# An antibody Fv against a clostridial winged helix regulator

The target was a winged helix family transcriptional regulator from Clostridia, possibly a single domain of the full protein. The site spanned several strands, their adjoining loops and the end of a helix.

Target: MRLYVYKLVTTFLYNGVKEVNIVAENKVELGGVLVDFSARRVFVGGEEIRLMPQEFNLLMVLIKYHDCALSREKLLQLAWGYTYAGDTRTVDVHIQKLRQKLGLEKTIQTVFKLGYRLNADI

Starting Fv: VH: EVQLVESGGGLIQPGGSLRLSCAASGLTLSKYTMSWVRQAPGKGLEWVSVLRAIRGPSYAGSVKGRFTISRDNSKNTLYLQMNSLRAEDTAVYYCARTFGYAQMDVWGQGTTVTVSS VL: DIQMTQSPSSLSASVGDRVTITCRASQSIRKDLNWYQQKPGKAPKLLIYAASSLQSGVPSRFSGSGSGTDFTLTISSLQPEDFATYYCQQTYSSSPKTFGPGTKVDIK

A model of the two together, with the target as the first chain:
């Protein structure tokens, strides 16, 4: 399955107007799952799936660090922020939601004793 | 290269049955919403049925109860079982992959169903 | 169900003309609208998705605009291969994903 690594979109000056198609270049495809970062919208097989803000933030972190195992603590810090005092079990609940809502049970892997990993090839 | 190939069309009498097939290559059907879209001679495009990647199937009102969409993951093939066929079901039937922002970006070339006495 | 209309139902144009086709939804569909081209005896071909995003491999003379209920497909300079029927499709509702009735573009 294809995973596009999105570059930071350079704003073009076009007759003094910024490039209008910036949104189309801020997306990632995971097989049949499209994630639009700028619009904060997710589509599965062309059907929009509503994510809660923290579910979306966690998904973004997993995509950014695709194929890397991240600990629950690291995921909490990256998706909730360094000042968040919550329980790491919050990560587990949100991973379960992502798997269920997006059909990513095989793609978002539990790595025993390490944490979670998004496998971009599944 | 992503490709969809329909088959199973033909001439059938009213009340008869046909099963259409859509064989896919270069994609895993179960990861996408797959649709059947038909076009009667000289007419526009009409959505018929959808099999969604996560949710169950859905049907146009005109075919509900008569048509069944399904897939066989081991053969990577989409099906449309059409029962109790009527003259108004005469059309070219396309299968299409839905992707991205719900666009149908891959289409087969279609298979023709003619329902006539 | 969301009803889609297209205007005009047909038009005649010459190579080089600027062609504008409109599509209207019976309720707001935000930007969830696609445009397809179909030539006789051929499958439809995707041109524009999400109202204004150009599909890969589609010439830049095609552009889409609009949101809410009113949408436009524009061909800036009509070419011989552009004589076809053009369909809009709303995708705001998950089912049905309704097509417009089509606009035929003929040689003048």
């Amino acid at each position: 399955m294809r995973l596009y690594v999105y570059k930071l979109v350079t704003t073009f000056l076009y007759n003094g107007v910024k490039e209008v198609n910036i949104v189309a270049e801020n997306k990632v495809e995971l097989g049949g799952v499209l994630v639009d970062f700028s619009a904060r919208r997710v589509f599965v097989g062309g059907e929009e799936i509503r994510l809660m803000p923290q579910e979306f933030n966690l998904l973004m972190v997993l995509i950014k660090y695709h194929d890397c195992a991240l600990s629950r603590e690291k995921l909490l810090q990256l998706a909730w922020g360094y000042t968040y005092a919550g329980d790491t079990r919050t990560v587990d609940v949100h991973i379960q939601k992502l798997r269920q809502k997006l059909g990513l049970e095989k793609t978002i892997q539990t790595v025993f004793k390490l944490g979670y990993r998004l496998n971009a090839d599944i | 290269e992503v490709q969809l190939v329909e088959s199973g069309g033909g001439l059938i009498q009213p009340g008869g049955s046909l099963r259409l097939s859509c064989a896919a290559s270069g994609l895993t059907l179960s990861k996408y919403t797959m649709s059947w879209v038909r076009q009667a001679p000289g007419k526009g495009l009409e959505w018929v049925s959808v099999l969604r990647a996560i949710r169950g199937p859905s049907y146009a009102g005109s075919v509900k109860g008569r048509f069944t969409i399904s897939r066989d993951n081991s053969k990577n093939t989409l099906y449309l079982q059409m029962n109790s066929l009527r003259a108004e079901d005469t059309a070219v039937y396309y299968c299409a992959r839905t992707f991205g922002y719900a666009q149908m970006d891959v289409w087969g070339q279609g298979t023709t169903v003619t329902v006539s006495s | 169900d969301i009803q889609m209309t297209q205007s005009p139902s047909s038009l005649s144009a010459s190579v080089g003309d600027r062609v504008t086709i409109t599509c209207r939804a019976s309720q707001s569909i935000r930007k969830d609208l696609n445009w397809y081209q179909q030539k006789p005896g051929k499958a439809p071909k995707l041109l524009i998705y999400a109202a204004s995003s150009l599909q890969s491999g589609v010439p830049s003379r095609f552009s889409g605009s609009g949101s809410g209920t009113d949408f436009t497909l524009t061909i800036s300079s009509l070419q011989p291969e552009d004589f076809a029927t053009y369909y809009c499709q709303q995708t705001y509702s998950s089912s049905p994903k309704t097509f417009g009735p089509g606009t035929k573009v003929d040689i003048k």

Numbering is sequential along each chain, rather than following an antibody scheme. All structures and binding outcomes here were computed predictions, not measurements.

## Candidate 1

The model said heavy-chain Y101->Q + A102->H left the interface about as strong as before. In CDR-H3, Y101 had lain against target L34, D36 and F43 and hydrogen-bonded to D36; glutamine kept only F43. Histidine added backbone hydrogen bonds to target G46 and E48, perhaps offsetting that loss. The starting Fv remained the working design.

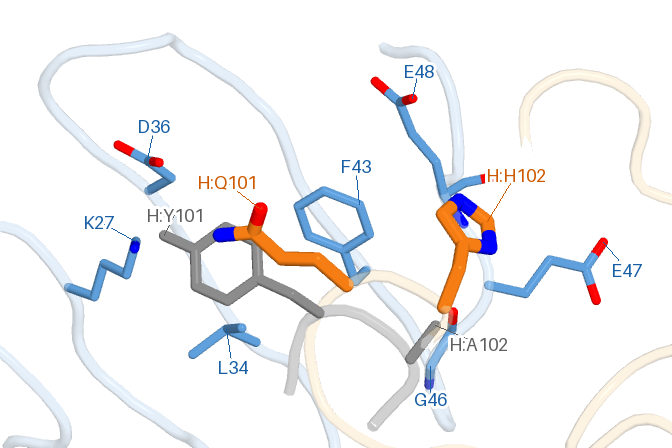
Heavy-chain Y101->Q + A102->H near target L34, D36, F43 and G46, with old side chains gray, new ones orange and target residues blue. Here and below, any dashes link polar atoms that lie close in one sampled model; the text counts only contacts that most of the models share.

## Candidate 2

Heavy-chain F99->W + A102->G: predicted binding improved over the working design. The larger ring at 99 kept target E29 and also reached G32. Glycine replaced alanine's packing against target G46 with a backbone-to-backbone hydrogen bond, suggesting a closer fit between the loops. Both changes were carried forward.

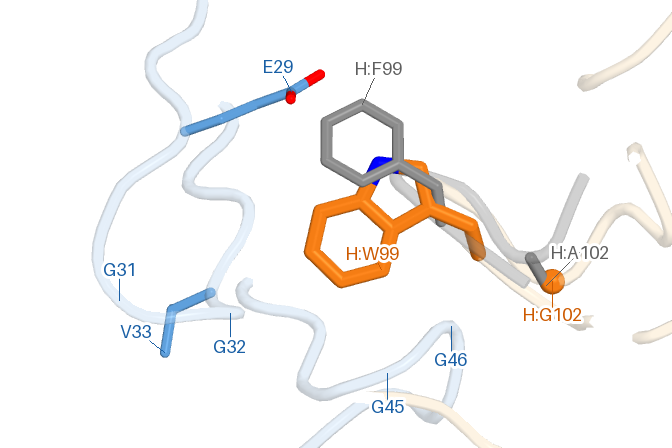
Heavy-chain F99->W + A102->G beside target E29, G32 and G46.

## Candidate 3

Heavy-chain T33->S + I54->F had essentially no predicted effect. Serine in CDR-H1 preserved threonine's hydrogen bonds to target G45 and added contact with E47. Phenylalanine in CDR-H2 extended from target V44 to L102 and G103. The extra contact brought no evident benefit, and neither change was kept.

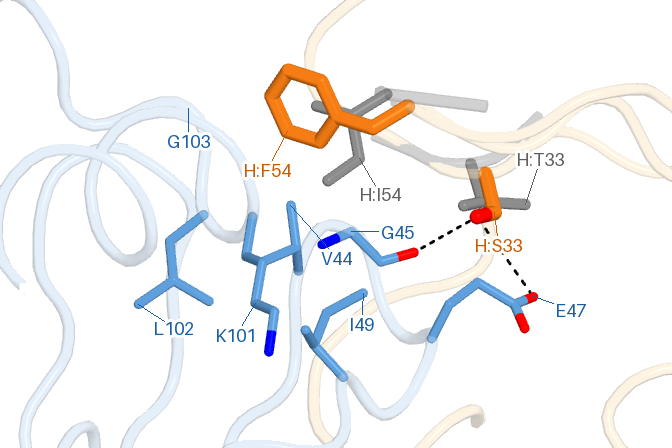
Heavy-chain I54->F + T33->S with target V44, G45, E47, L102 and G103.

## Candidate 4

According to the model, heavy-chain K31->Y + light-chain Y49->L greatly weakened the interface. K31 had only grazed target G32 and G45, and framework Y49 had grazed target K27. The candidate could not be placed reliably, and those faint contacts did not explain the loss. It was discarded.

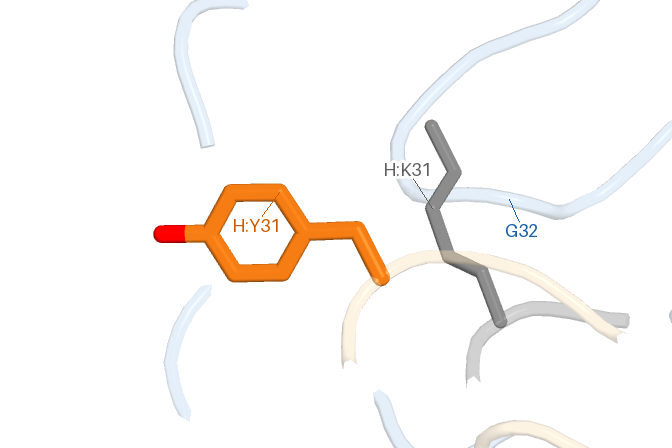
Heavy-chain K31->Y next to target G32.

## Candidate 5

Heavy-chain G100->A + Y101->W + G102->P, with light-chain Y49->W: predicted binding deteriorated sharply. No dependable pose emerged. Proline lacks a backbone NH and may have disrupted the bond to target G46, while tryptophan removed the tyrosine hydroxyl suited to target D36. No single cause could be isolated, and the working design stood.

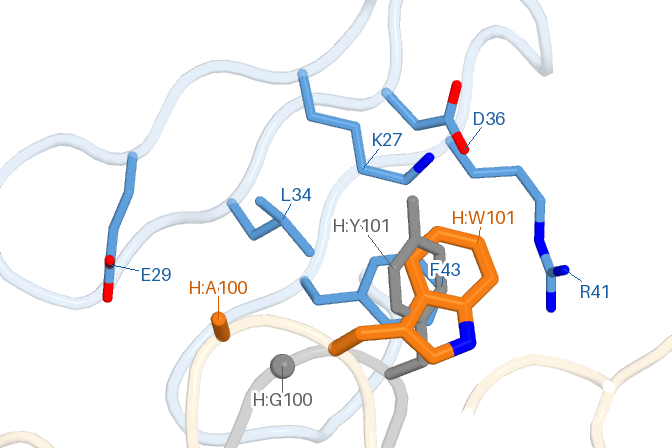
Heavy-chain Y101->W + G100->A near target L34, D36 and F43.

## Candidate 6

Heavy-chain Y32->D + T33->V + R55->Q + G100->S was predicted to be unfavorable. Aspartate left the interface, valine lost the hydrogen bonds to target G45, and glutamine traded a salt bridge with target E47 for a bond to the E48 backbone. Serine hydrogen-bonded to target E29, but the Fv moved, separating heavy-chain I54 from target V44 and heavy-chain W99 from E29. The set was dropped.

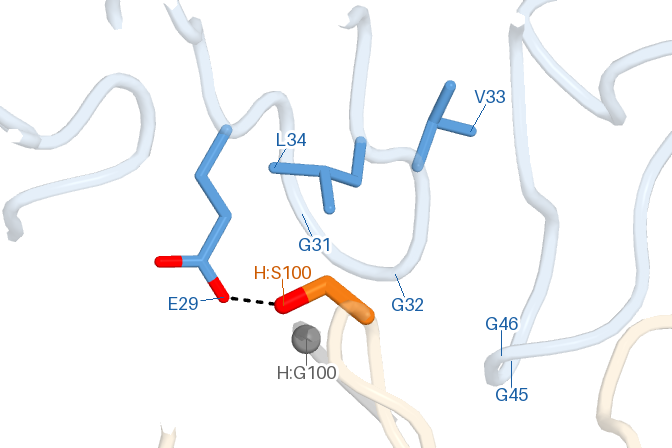
Heavy-chain G100->S near target E29 and G32, with the old binder laid onto the new pose.

## Candidate 7

The model said heavy-chain A53->V + R55->Q strengthened the interface. In CDR-H2, valine turned a glancing contact with target V44 into hydrophobic packing. Glutamine gave up the salt bridge to target E47 and only brushed E47 through I49. Better packing plausibly outweighed that loss, though the changes were not tested separately. This became the working design.

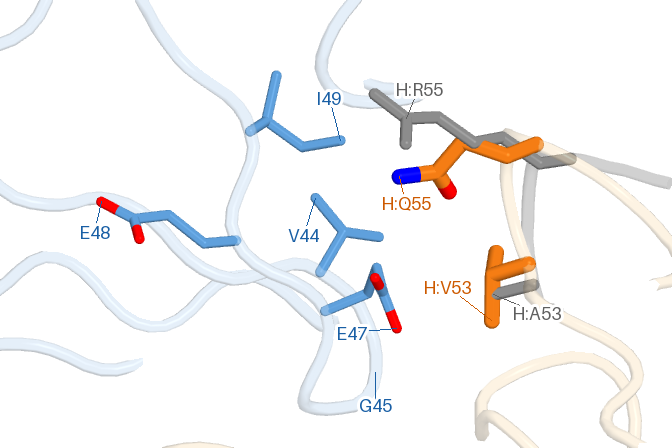
Heavy-chain R55->Q + A53->V beside target V44, E47, E48 and I49.

## Candidate 8

Heavy-chain Y32->V + R52->Y, with light-chain D32->Y + Y49->S: predicted binding fell far below the working design. The model found no trustworthy placement. Light-chain D32 had formed a salt bridge with target R41, and heavy-chain R52 had rested against target E47. Removing both complementary charges may have contributed. Nothing was kept.

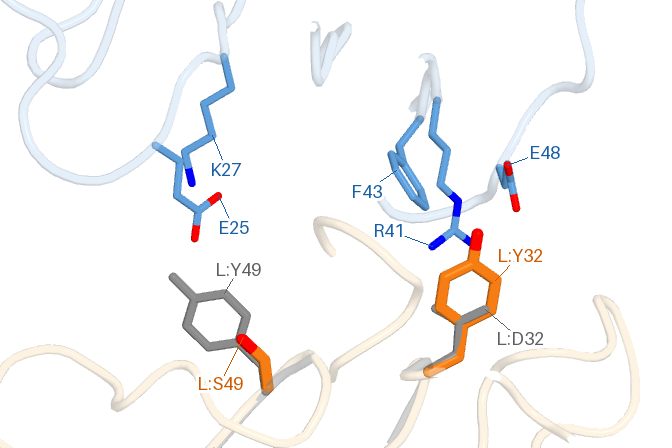
Light-chain D32->Y + Y49->S near target K27, R41 and E48, with the variant laid onto the earlier design's pose.

## Candidate 9

Heavy-chain T33->N + M34->T + T98->S, with light-chain T91->V, was favorable in the prediction. Asparagine retained the backbone bond to target G45 and gained a hydrogen bond to E47, a natural partner for its amide. Serine relinquished packing against target G46, and heavy-chain I54 gained contact with target L102. Heavy-chain 34 and light-chain 91 had no consistent target contact before or after. All four changes entered the working design, their individual contributions unresolved.

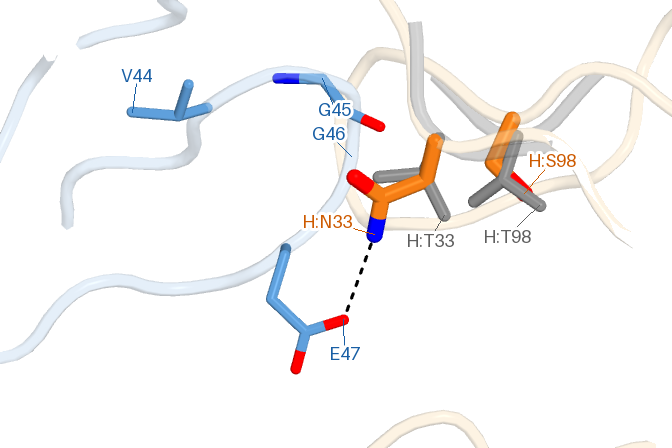
Heavy-chain T33->N + T98->S against target G45, G46 and E47.

## Candidate 10

In the model, heavy-chain S98->E + G100->A + G102->L, with light-chain K97->V, severely weakened the interface. No credible pose remained. Valine could not replace lysine's salt bridge to target E47, and three larger CDR-H3 residues may have crowded the target's G45–G46 turn. The candidate was set aside.

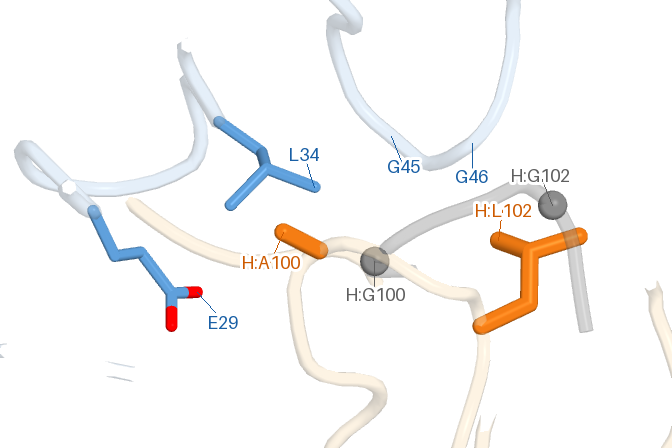
Heavy-chain G100->A + G102->L near target L34, G45 and G46.

## Candidate 11

Heavy-chain Q55->L + S98->L: predicted binding dropped steeply. L55 settled against target E47, L98 only skimmed target G45 and G46, and heavy-chain N33 lost its hydrogen bond to E47. Hydrocarbon was probably a poor substitute for polar contact at this carboxylate. The working design was unchanged.

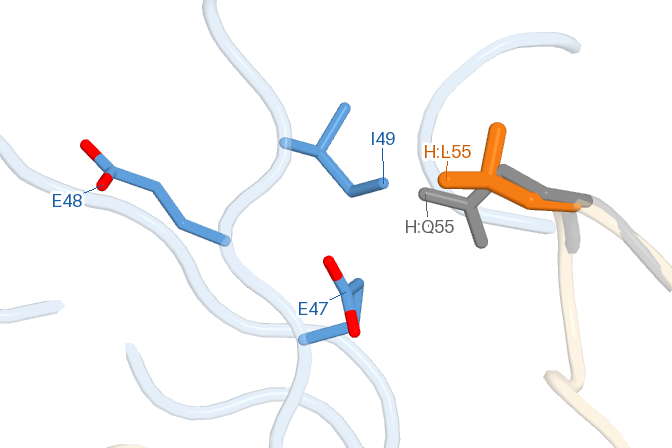
Heavy-chain Q55->L beside target E47, E48 and I49.

## Candidate 12

Heavy-chain Y32->W + R52->D, with light-chain Y92->D + S93->G, was computed to be strongly unfavorable. Tryptophan added contact with target G32, but D52 put a negative charge near target E47, a likely repulsion. Light-chain D92 lost a faint contact with target R50, while G93 just reached E47. Light-chain S94 lost its bond to E47, and heavy-chain I54 lost target I49 and L102. None was retained.

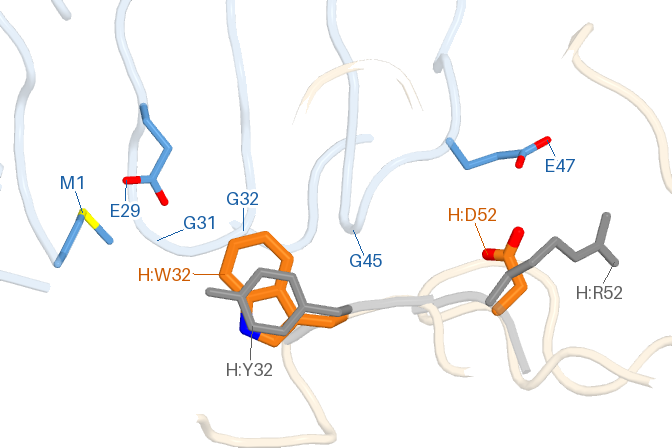
Heavy-chain Y32->W + R52->D near target G32, G45 and E47.

## Candidate 13

The model said heavy-chain G102->F + light-chain S94->T left the interface much weaker. Phenylalanine kept the backbone bond to target G46 and added packing there. Threonine in CDR-L3 lost serine's hydrogen bond to target E47, and heavy-chain I54 lost target L102. Those losses may have mattered more than bulk at 102, where histidine had been tolerated in candidate 1. The pair was dropped.

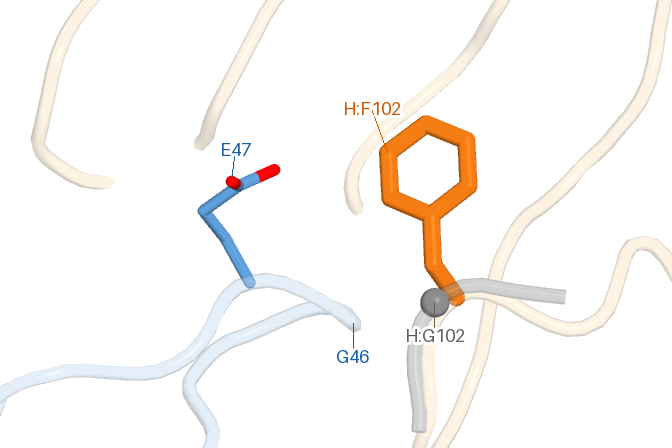
Heavy-chain G102->F beside target G46 and E47.

## Candidate 14

Heavy-chain G100->A + light-chain R30->F: predicted binding declined. Alanine gained packing against target L34. Phenylalanine in CDR-L1 removed arginine's like-charge proximity to target R41 and R50, but also its salt bridge to E48. The bridge may have been worth more, although the glycine replacement could also have cost. The working design stayed.

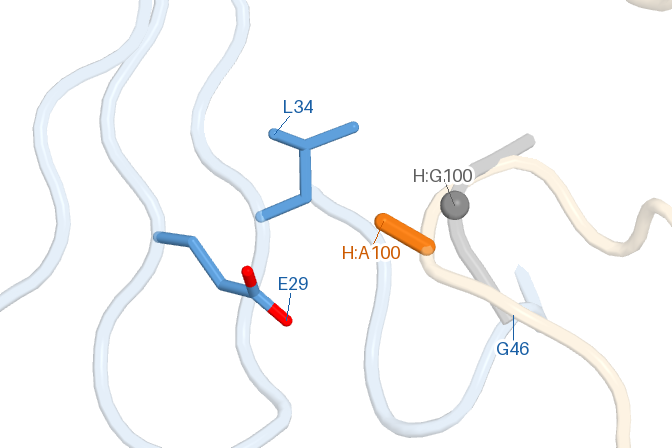
Heavy-chain G100->A near target E29, L34 and G46.

## Candidate 15

Heavy-chain Y32->T + N33->Y proved highly unfavorable in the model. Threonine lost contact with target G45. Y33 spread over target V44, G45 and E47 without asparagine's hydrogen bonds. Heavy-chain W99 gained a bond to target E29, but heavy-chain I54 lost target V44 and I49, suggesting that the new ring displaced it. Neither change was adopted.

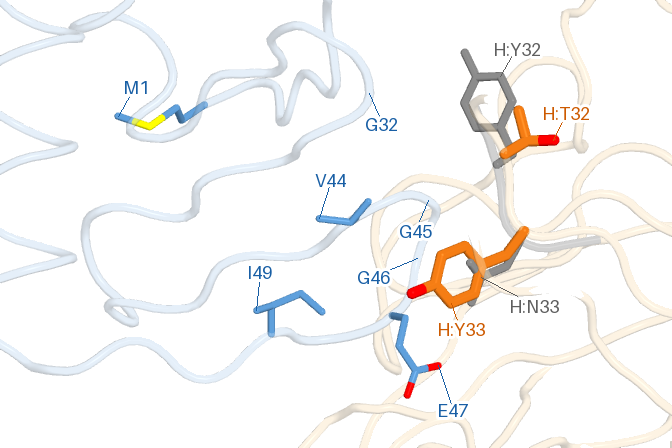
Heavy-chain N33->Y + Y32->T around target V44, G45, E47 and I49.

## What the predictions favored

Candidate 9 was the best design, with predicted binding far better than the start and a moderately confident interface. It carried heavy-chain T33->N + M34->T + A53->V + R55->Q + T98->S + F99->W + A102->G and light-chain T91->V.

Final Fv: VH: EVQLVESGGGLIQPGGSLRLSCAASGLTLSKYNTSWVRQAPGKGLEWVSVLRVIQGPSYAGSVKGRFTISRDNSKNTLYLQMNSLRAEDTAVYYCARSWGYGQMDVWGQGTTVTVSS VL: DIQMTQSPSSLSASVGDRVTITCRASQSIRKDLNWYQQKPGKAPKLLIYAASSLQSGVPSRFSGSGSGTDFTLTISSLQPEDFATYYCQQVYSSSPKTFGPGTKVDIK

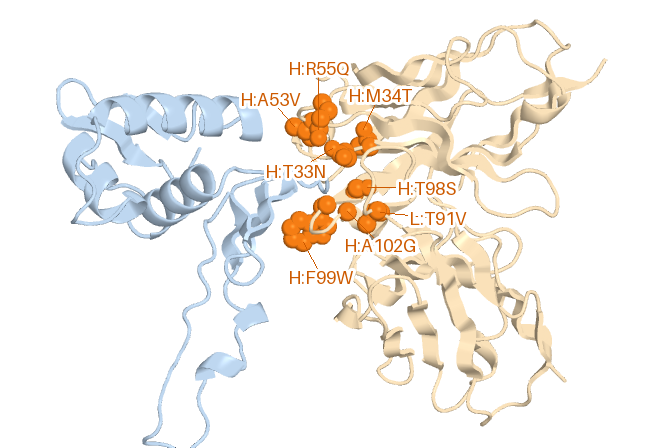
The whole final complex, with the target pale blue, the binder pale orange and side chains that differ from the start as orange spheres.

The predictions favored backbone hydrogen bonds to the target's G45–G46 turn, made by a compact polar residue at heavy-chain 33 and glycine at heavy-chain 102. Beside these, hydrophobic heavy-chain V53 covered target V44, and I54 covered V44, I49 and L102. Aromatic side chains supplied the flank: heavy-chain Y32 against target G45, W99 against E29, and Y101 against L34, D36 and F43.

Target E47 was best served by polar or positive partners, namely heavy-chain N33 and light-chain S94 and K97. Light-chain R30 and D32 supplied opposite charges for target E48 and R41.

The predictions argued against breaking those pairings, placing an acid near target E47, enlarging heavy-chain 98 or 100, or replacing heavy-chain Y32. Every candidate combined changes, so these preferences were inferred from groups rather than established residue by residue.